The starting design was a 93-residue helical minibinder set against an anti-sigma factor from Nocardia, or possibly one domain of it.

Target sequence: MGVRVPADHRHLTMLRGITETALLLAEFALDEVTDLQVAIDEVVTGLVDAAIDGSTIACDLTVDRGRVAVCVSGTAGTRDVIDRNGLGWHVIRTITGTPIANIGGFDIMSGGYPVSVEFVRETGDRSR

Starting design: NAELRDMLRAAEGGEEVMRRLARRPGITAEEHAAAVDRWEREMRRRARGRPGQLEAVERVKRLMSRAGPEPQSFRRMANLLRRLAESVRRELA

Predicted complex (target, then binder):
């Protein structure tokens, strides 16, 4: 399942609702849905802040029996879009464990740098 | 490491606020916002404007603002903030 929205803060509420519904249908607990929504929000906010004008943010969820794989992608105006030492990345790591960020070379067709952040969450792994 | 200490302080304070709000049913949006605003003022006063503290406060404020209105929602956010604080402590060690 995937959703694409303009790289614009005004569309984040819709993205949150769609991703929440998908996670609930996959039977994640409310604690896990809250965690994943926070992680997705951190990634999406960072990508929107760095996005080139007119670009889109894509959020793809692959759900399989108590596991979800998330890929958030977009087009940044700079290679410095992901700060692995920043506080936002700490939030993402706390929730997801091992997030992976990929930043490609400049893409002349889009006019920017393709960027993606991927993570996987399994139910029950982060228990207290 | 100064930024991580700022995040630790913010997360610990935020957890305490969320757990306090979780004790009562019927917290209104105004009461929730007032508690977050009071916490924010305290964090900013202690930080004296350090850039890392301001970012930490803003991020934790965003988390706290997602919670509510039912007690379980505040409790879930308190648990998340505790886990964030624990993760930051581990990084500082």
């Amino acid at each position: 399942m995937g959703v694409r929205v303009p790289a614009d803060h005004r569309h984040l509420t819709m993205l949150r609702g769609i991703t929440e519904t998908a996670l609930l249908l996959a039977e994640f607990a409310l604690d896990e849905v809250t965690d994943l929504q926070v992680a997705i929000d951190e990634v999406v906010t960072g990508l929107v802040d760095a996005a080139i004008d007119g670009s889109t943010i894509a959020c793809d969820l692959t759900v399989d029996r108590g596991r979800v794989a998330v890929c958030v992608s977009g087009t940044a105006g700079t290679r410095d879009v992901i700060d692995r030492n920043g506080l936002g990345w700490h939030v993402i790591r706390t929730i997801t464990g091992t997030p992976i960020a990929n930043i490609g070379g400049f893409d002349i067709m889009s006019g920017g740098y393709p960027v993606s952040v991927e993570f996987v969450r399994e139910t029950g792994d982060r228990s207290r | 490491n100064a930024e991580l200490r700022d995040m630790l302080r913010a997360a610990e304070g935020g957890e305490e606020v969320m757990r306090r709000l979780a004790r009562r049913p019927g917290i209104t949006a105004e009461e929730h916002a007032a508690a977050v605003d009071r916490w924010e003022r305290e964090m900013r006063r202690r930080a004296r404007g350090r850039p890392g503290q301001l970012e930490a406060v803003e991020r934790v404020k965003r988390l706290m603002s997602r919670a509510g209105p039912e007690p379980q929602s505040f409790r879930r956010m308190a648990n998340l903030l505790r886990r964030l604080a624990e993760s930051v402590r581990r990084e500082l060690a």

The binder sat mainly on its third and fourth helices. Its arginines paired with the target's Asp31, Asp35, Asp41 and Glu42, its leucines lay against the target's Val38, Val91 and Ile95, and its first helix reached the target's Leu87. All structures and outcomes here are a model's predictions, plausible but unverified by measurement. Each variant was made from and compared with the best design so far, called the reference.

## Variant 1: p.Arg62Asn

The binder's Arg62, in helix 3, formed a salt bridge with the target's Glu42. Think of p.Arg62Asn as a neutral change for predicted binding. Asn62 made no lasting contact, while the binder's Leu84 gained one with the target's His90. The bridge seemed dispensable in the starting design, which remained the reference.

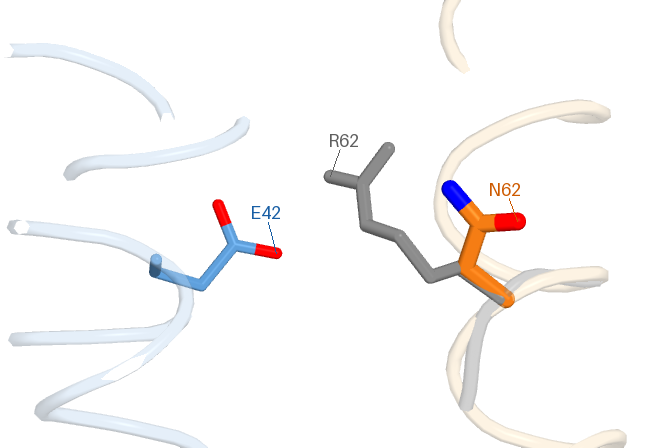
The p.Arg62Asn change beside the target's Glu42, with the old side chain gray, the new one orange and target residues blue. Throughout, dashed lines are the polar contacts of just the one model drawn; the text counts only contacts that most of the models share.

## Variant 2: p.Arg59Glu

In helix 3, the binder's Arg59 paired with the target's Glu42 and lay against Leu87 and Gly88. Variant p.Arg59Glu behaved in the model as a binder equivalent to the reference, and was not kept. Glu59 still touched Leu87 but put a negative charge near Glu42. Tolerance of this reversal suggested that arginine offered little net benefit here.

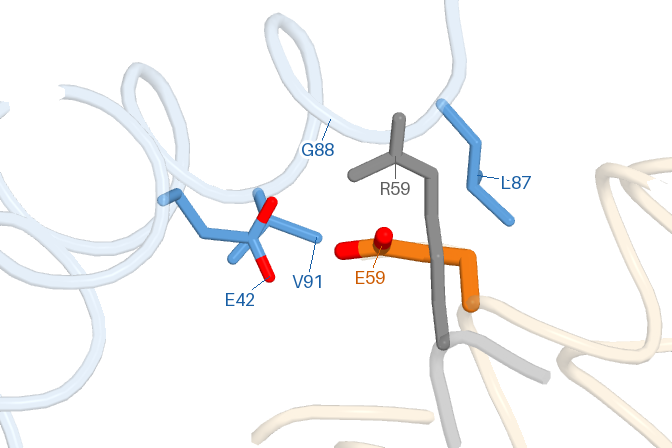
The p.Arg59Glu change with the target's Glu42, Leu87, Gly88 and Val91.

## Variant 3: p.Gln53Tyr

The binder's Gln53, in helix 3, had no stable contact with the target. Introducing p.Gln53Tyr gave no real shift in predicted binding, so the reference stood. Although the binder's Leu84 picked up the target's His90, the tyrosine itself found no partner, which probably explained its lack of effect.

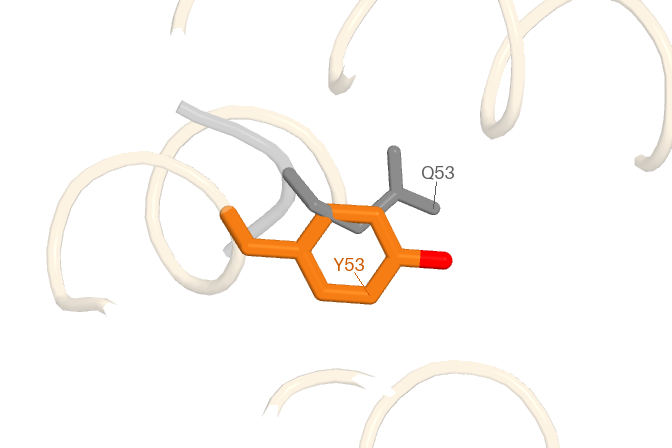
The p.Gln53Tyr change, with no target residue near enough to draw.

## Variant 4: p.Glu91Arg

The binder's Glu91, in helix 4, only grazed the target's His90. The read on p.Glu91Arg was probably no real difference in computed affinity, and it was left behind. Arg91 rested on His90 and hydrogen-bonded to the target's Asn85, but repulsion from the target's nearby Arg93 may have cancelled those gains.

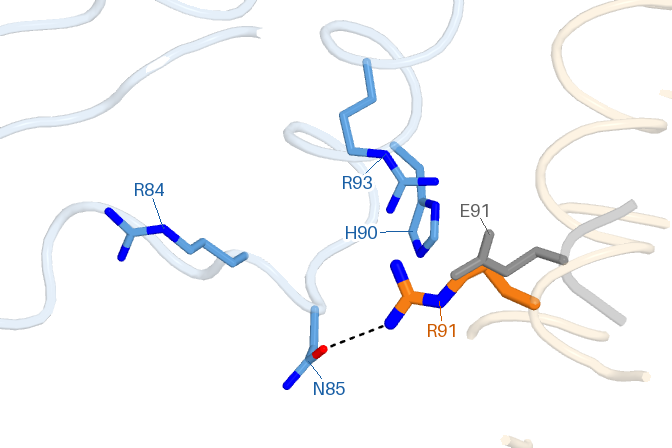
The p.Glu91Arg change with the target's Arg84, Asn85, His90 and Arg93.

## Variant 5: p.Arg59Ile

This change again replaced the binder's Arg59, which touched the target's Glu42, Leu87 and Gly88. Carrying p.Arg59Ile, the binder formed a predicted interaction far stronger than that of the reference, and became the new reference.

Ile59 gave up the salt bridge and leaned on Leu87. Elsewhere, the binder's Glu3 met Leu87 too, and its Arg76 hydrogen-bonded to the target's Thr34. Since arginine and glutamate had fared alike, a compact nonpolar side chain probably suited this site better than either charge: it can cover a leucine without the cost of stripping water from a charged group.

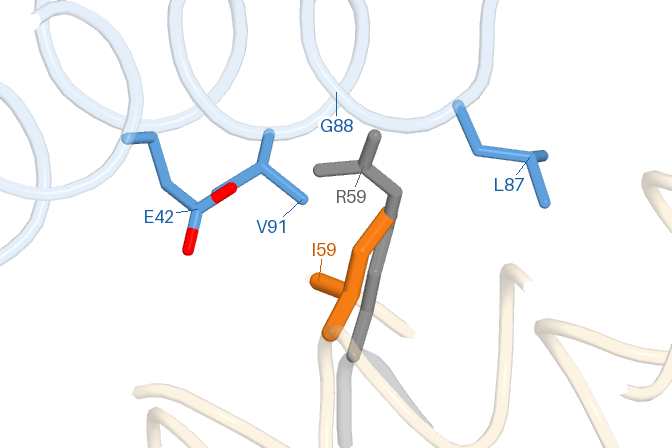
The p.Arg59Ile change with the target's Glu42, Leu87, Gly88 and Val91.

## Variant 6: p.Leu80Ala

The binder's Leu80, in helix 4, sat against the target's Val38. The verdict on p.Leu80Ala was greatly reduced predicted binding, and leucine stayed. Ala80 merely brushed the target's Asp35. The binder's Met77 now reached Val38, but its Arg76 and Ser87 lost their respective hydrogen bonds to the target's Thr34 and His90. Alanine probably left a hydrophobic space underfilled.

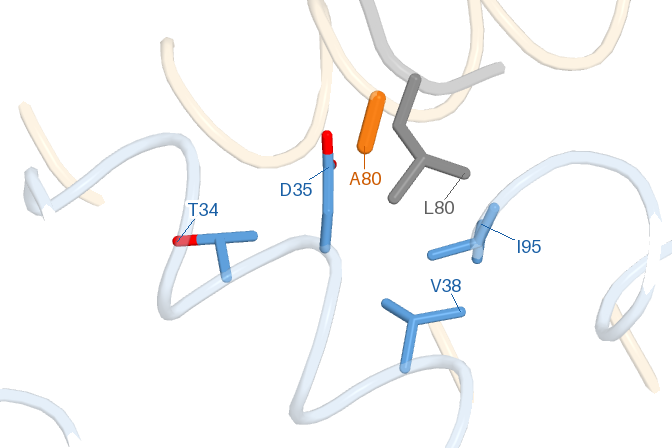
The p.Leu80Ala change with the target's Thr34, Asp35, Val38 and Ile95.

## Variant 7: p.Glu3Trp

In helix 1, the binder's Glu3 touched the target's Leu87. Think of p.Glu3Trp as a large downgrade to modelled binding; it was dropped. Trp3 spread over the target's Asn85, Gly86 and Leu87, while the binder's Arg76 lost its hydrogen bond to the target's Thr34. Wider contact did not help, and the contacts did not clearly explain so large a loss.

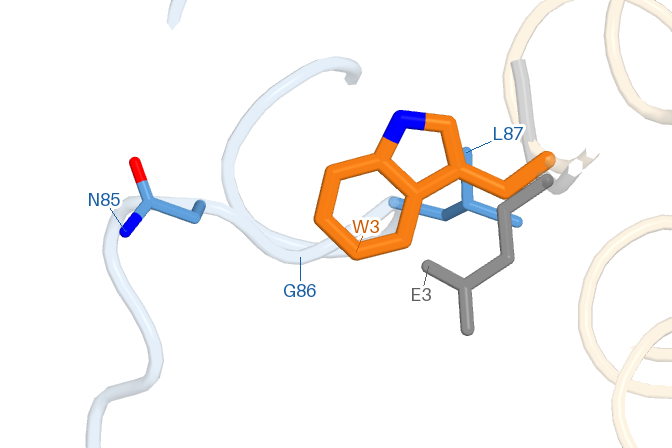
The p.Glu3Trp change with the target's Asn85, Gly86 and Leu87.

## Variant 8: p.Ser87Gly

The binder's Ser87, in helix 4, hydrogen-bonded to the target's His90 and Thr94. Variant p.Ser87Gly behaved as a compromised binder in the prediction, so serine remained. Gly87 held neither partner. Loss of the hydroxyl was the likely cause, and glycine's flexibility may also have loosened the helix.

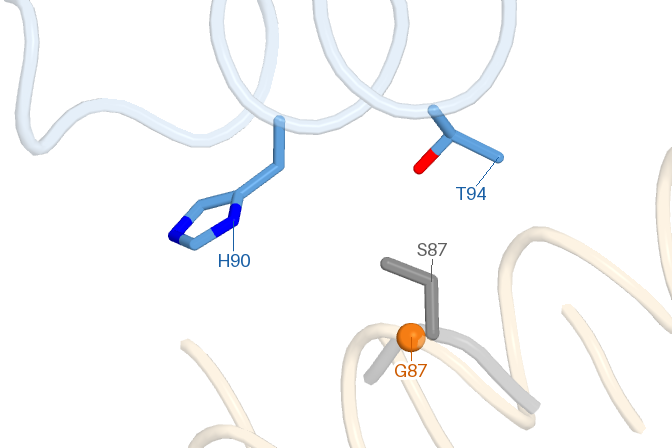
The p.Ser87Gly change with the target's His90 and Thr94.

## Variant 9: p.Leu80Tyr

Here an aromatic ring replaced the binder's Leu80, which rested on the target's Val38. Introducing p.Leu80Tyr brought a steep decline in predicted binding, and the reference held. Tyr80 touched the target's Val38 and Ile95, while the binder's Glu3 left the target's Leu87. With alanine also faring badly, the site appeared to need a nonpolar side chain of about leucine's size and shape.

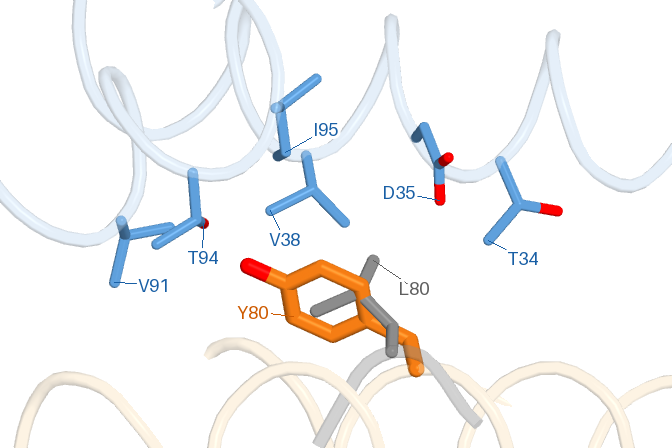
The p.Leu80Tyr change amid target residues including Asp35, Val38, Val91 and Ile95.

## Variant 10: p.Arg62Asn

The binder's Arg62 still bridged to the target's Glu42, now with Ile59 one helical turn away. This time the read on p.Arg62Asn was probably a loss in computed affinity, and arginine was retained. Asn62 again had no lasting partner. The same change had been neutral while the binder's Arg59 also paired with Glu42, so the bridge may have mattered more once it was the only one to that residue.

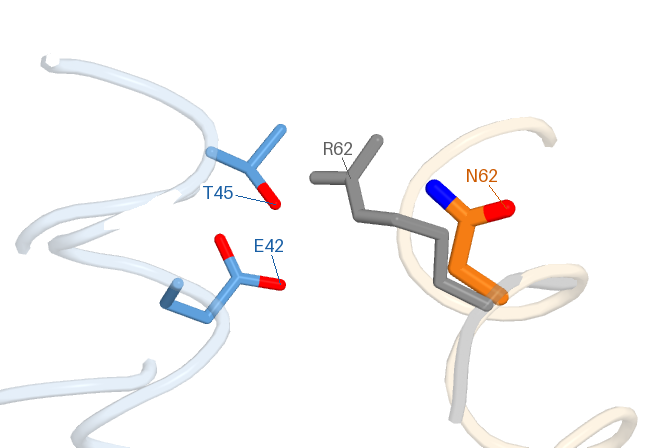
The p.Arg62Asn change with the target's Glu42 and Thr45.

## Variant 11: p.Arg66Lys

The binder's Arg66, in helix 3, formed a salt bridge with the target's Asp41 and touched Gln37. It also lay against the target's Arg16, making a backbone hydrogen bond despite their like charges. Carrying p.Arg66Lys, the binder formed a modelled interaction that roughly matched that of the reference, which stayed. Lys66 kept only Asp41, so lost contacts may have been balanced by less repulsion from Arg16.

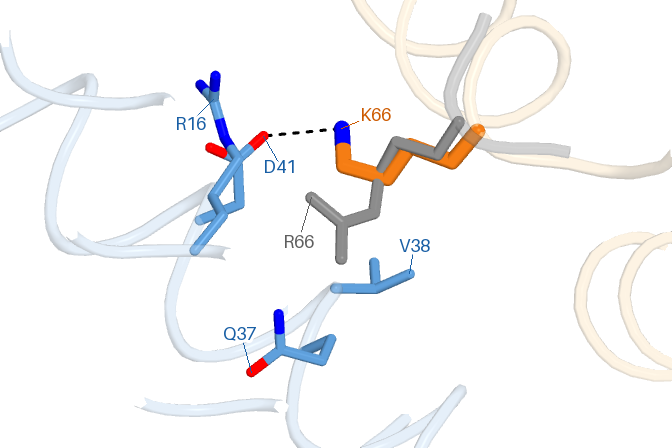
The p.Arg66Lys change with the target's Arg16, Gln37, Val38 and Asp41.

## Variant 12: p.Leu4Val

The binder's Leu4, in helix 1, made only glancing contact with the target's Leu87. The verdict on p.Leu4Val was reduced predicted binding, and it was set aside. Val4 had no steady hold on the target, and the binder's Glu3 also lost Leu87. Valine is shorter and less suited to helices, so it may have disturbed how helix 1 sat.

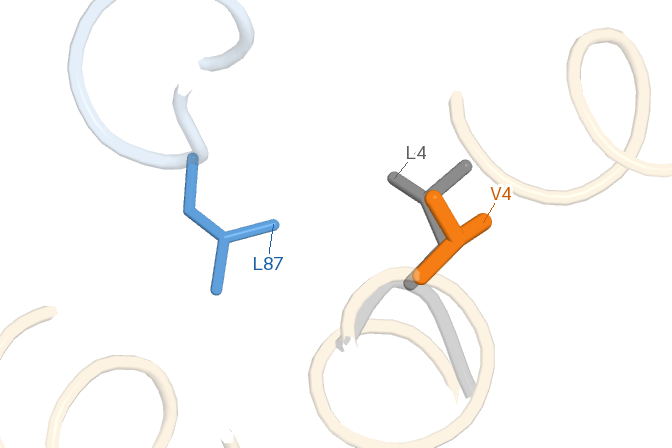
The p.Leu4Val change with the target's Leu87.

## Variant 13: p.Glu3Phe

Phenylalanine replaced the binder's Glu3 where it met the target's Leu87. Think of p.Glu3Phe as a major downgrade to expected binding; glutamate stayed. Phe3 still touched Leu87, but the binder's Arg76 again lost its hydrogen bond to the target's Thr34. Together with tryptophan, this suggested that aromatic bulk fitted poorly, or that glutamate's charge helped stabilize the start of the helix.

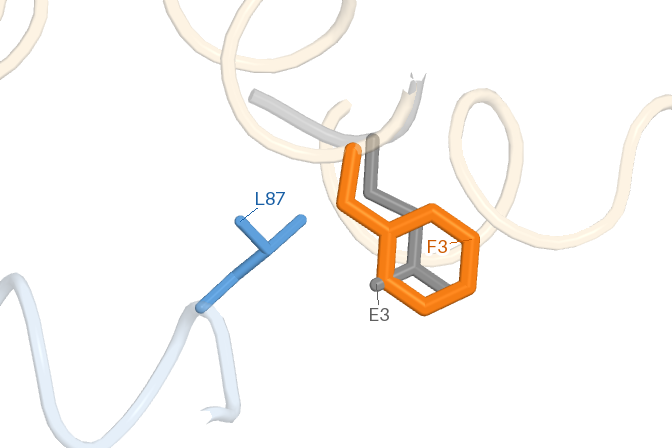
The p.Glu3Phe change with the target's Leu87.

## Variant 14: p.Arg66Leu

This change removed the charge of the binder's Arg66, which lay among the target's Arg16, Gln37 and Asp41. Variant p.Arg66Leu behaved as an improved binder in the model and became the reference.

Leu66 nestled against the target's Arg16, Val38 and Asp41. The binder's Leu63 and Leu80 also gained contacts with the target's Glu42 and Asp35, respectively. Since lysine had changed little, the benefit probably came from nonpolar packing that reached Val38 with no positive charge near Arg16, outweighing the lost salt bridge.

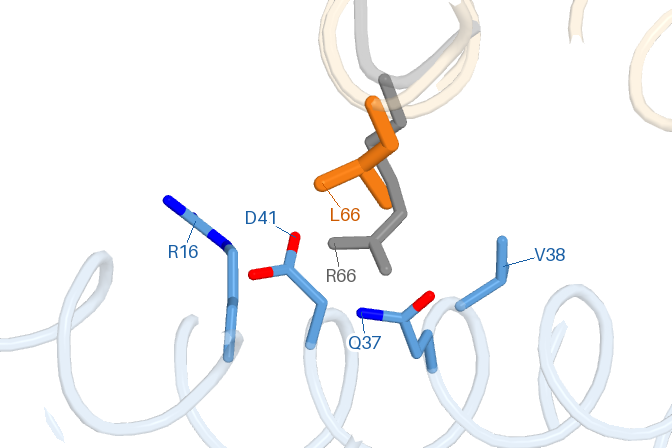
The p.Arg66Leu change with the target's Arg16, Gln37, Val38 and Asp41.

## Variant 15: p.Gly68Lys

The binder's Gly68 lay in a loop, without a consistent target contact. Introducing p.Gly68Lys produced no appreciable shift in computed binding, and it was not adopted. Lys68 formed a salt bridge with the target's Glu20, but such a pair may gain little when water competes and a flexible side chain must be pinned down.

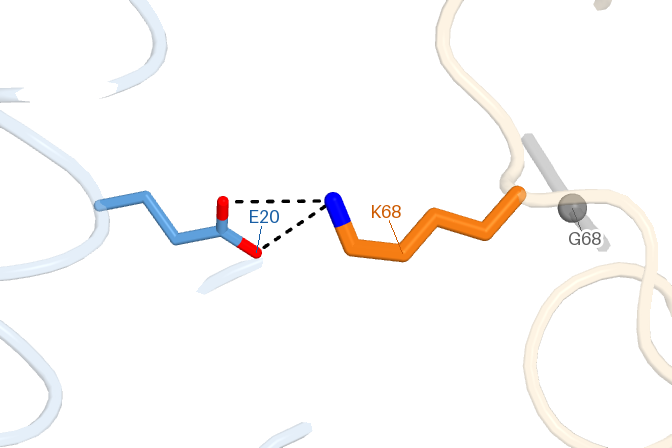
The p.Gly68Lys change with the target's Glu20.

## Variant 16: p.Arg76Ala

The binder's Arg76, in helix 4, lay on the target's Leu30 and Asp31 and hydrogen-bonded to Thr34. The read on p.Arg76Ala was probably no real difference in predicted affinity, leaving the reference unchanged. Ala76 touched Asp31 and Thr34, and the binder's Gln72 took over Leu30, perhaps compensating. This made the lost hydrogen bond a doubtful explanation for the results at binder position 3.

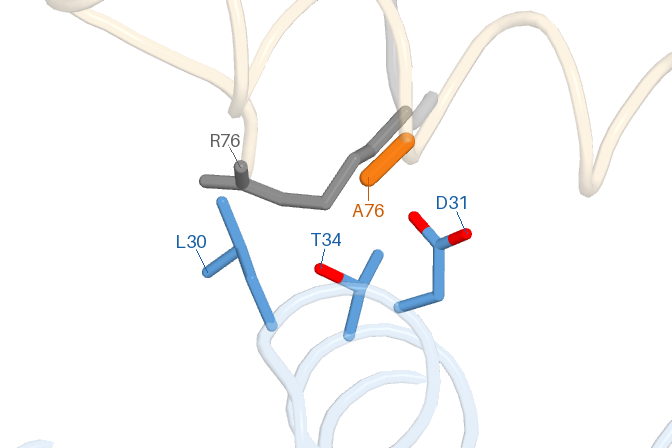
The p.Arg76Ala change with the target's Leu30, Asp31 and Thr34.

## What this target wants

The best design carried p.Arg59Ile + p.Arg66Leu. It was predicted to bind far better than the start, with a confidently modelled interface.

Final design: NAELRDMLRAAEGGEEVMRRLARRPGITAEEHAAAVDRWEREMRRRARGRPGQLEAVEIVKRLMSLAGPEPQSFRRMANLLRRLAESVRRELA

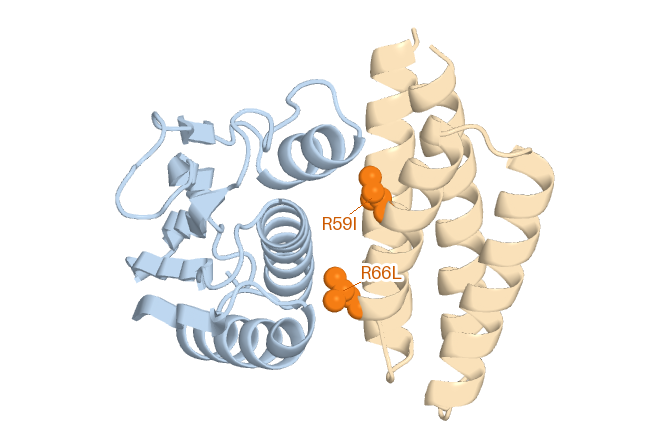
The final complex, with the target pale blue, the binder pale orange and the side chains changed by p.Arg59Ile + p.Arg66Leu as orange spheres.

The predictions favored medium-sized aliphatic side chains on the binder: Ile59 against the target's Leu87, and Leu66 and Leu80 around the target's Val38. The binder's Leu63 and Leu84 extended that surface but were not varied. Among polar contacts, they favored keeping the binder's Arg62 paired with the target's Glu42 once Ile59 was present, and its Ser87 bonded to the target's His90 and Thr94.

On the binder, they argued against alanine or tyrosine at position 80, aromatics at 3, valine at 4 and glycine at 87, and preferred nonpolar to charged side chains at 59 and 66. New polar contacts from positions 68 and 91 brought no predicted gain, so a good nonpolar fit appeared to count for more than added salt bridges or hydrogen bonds.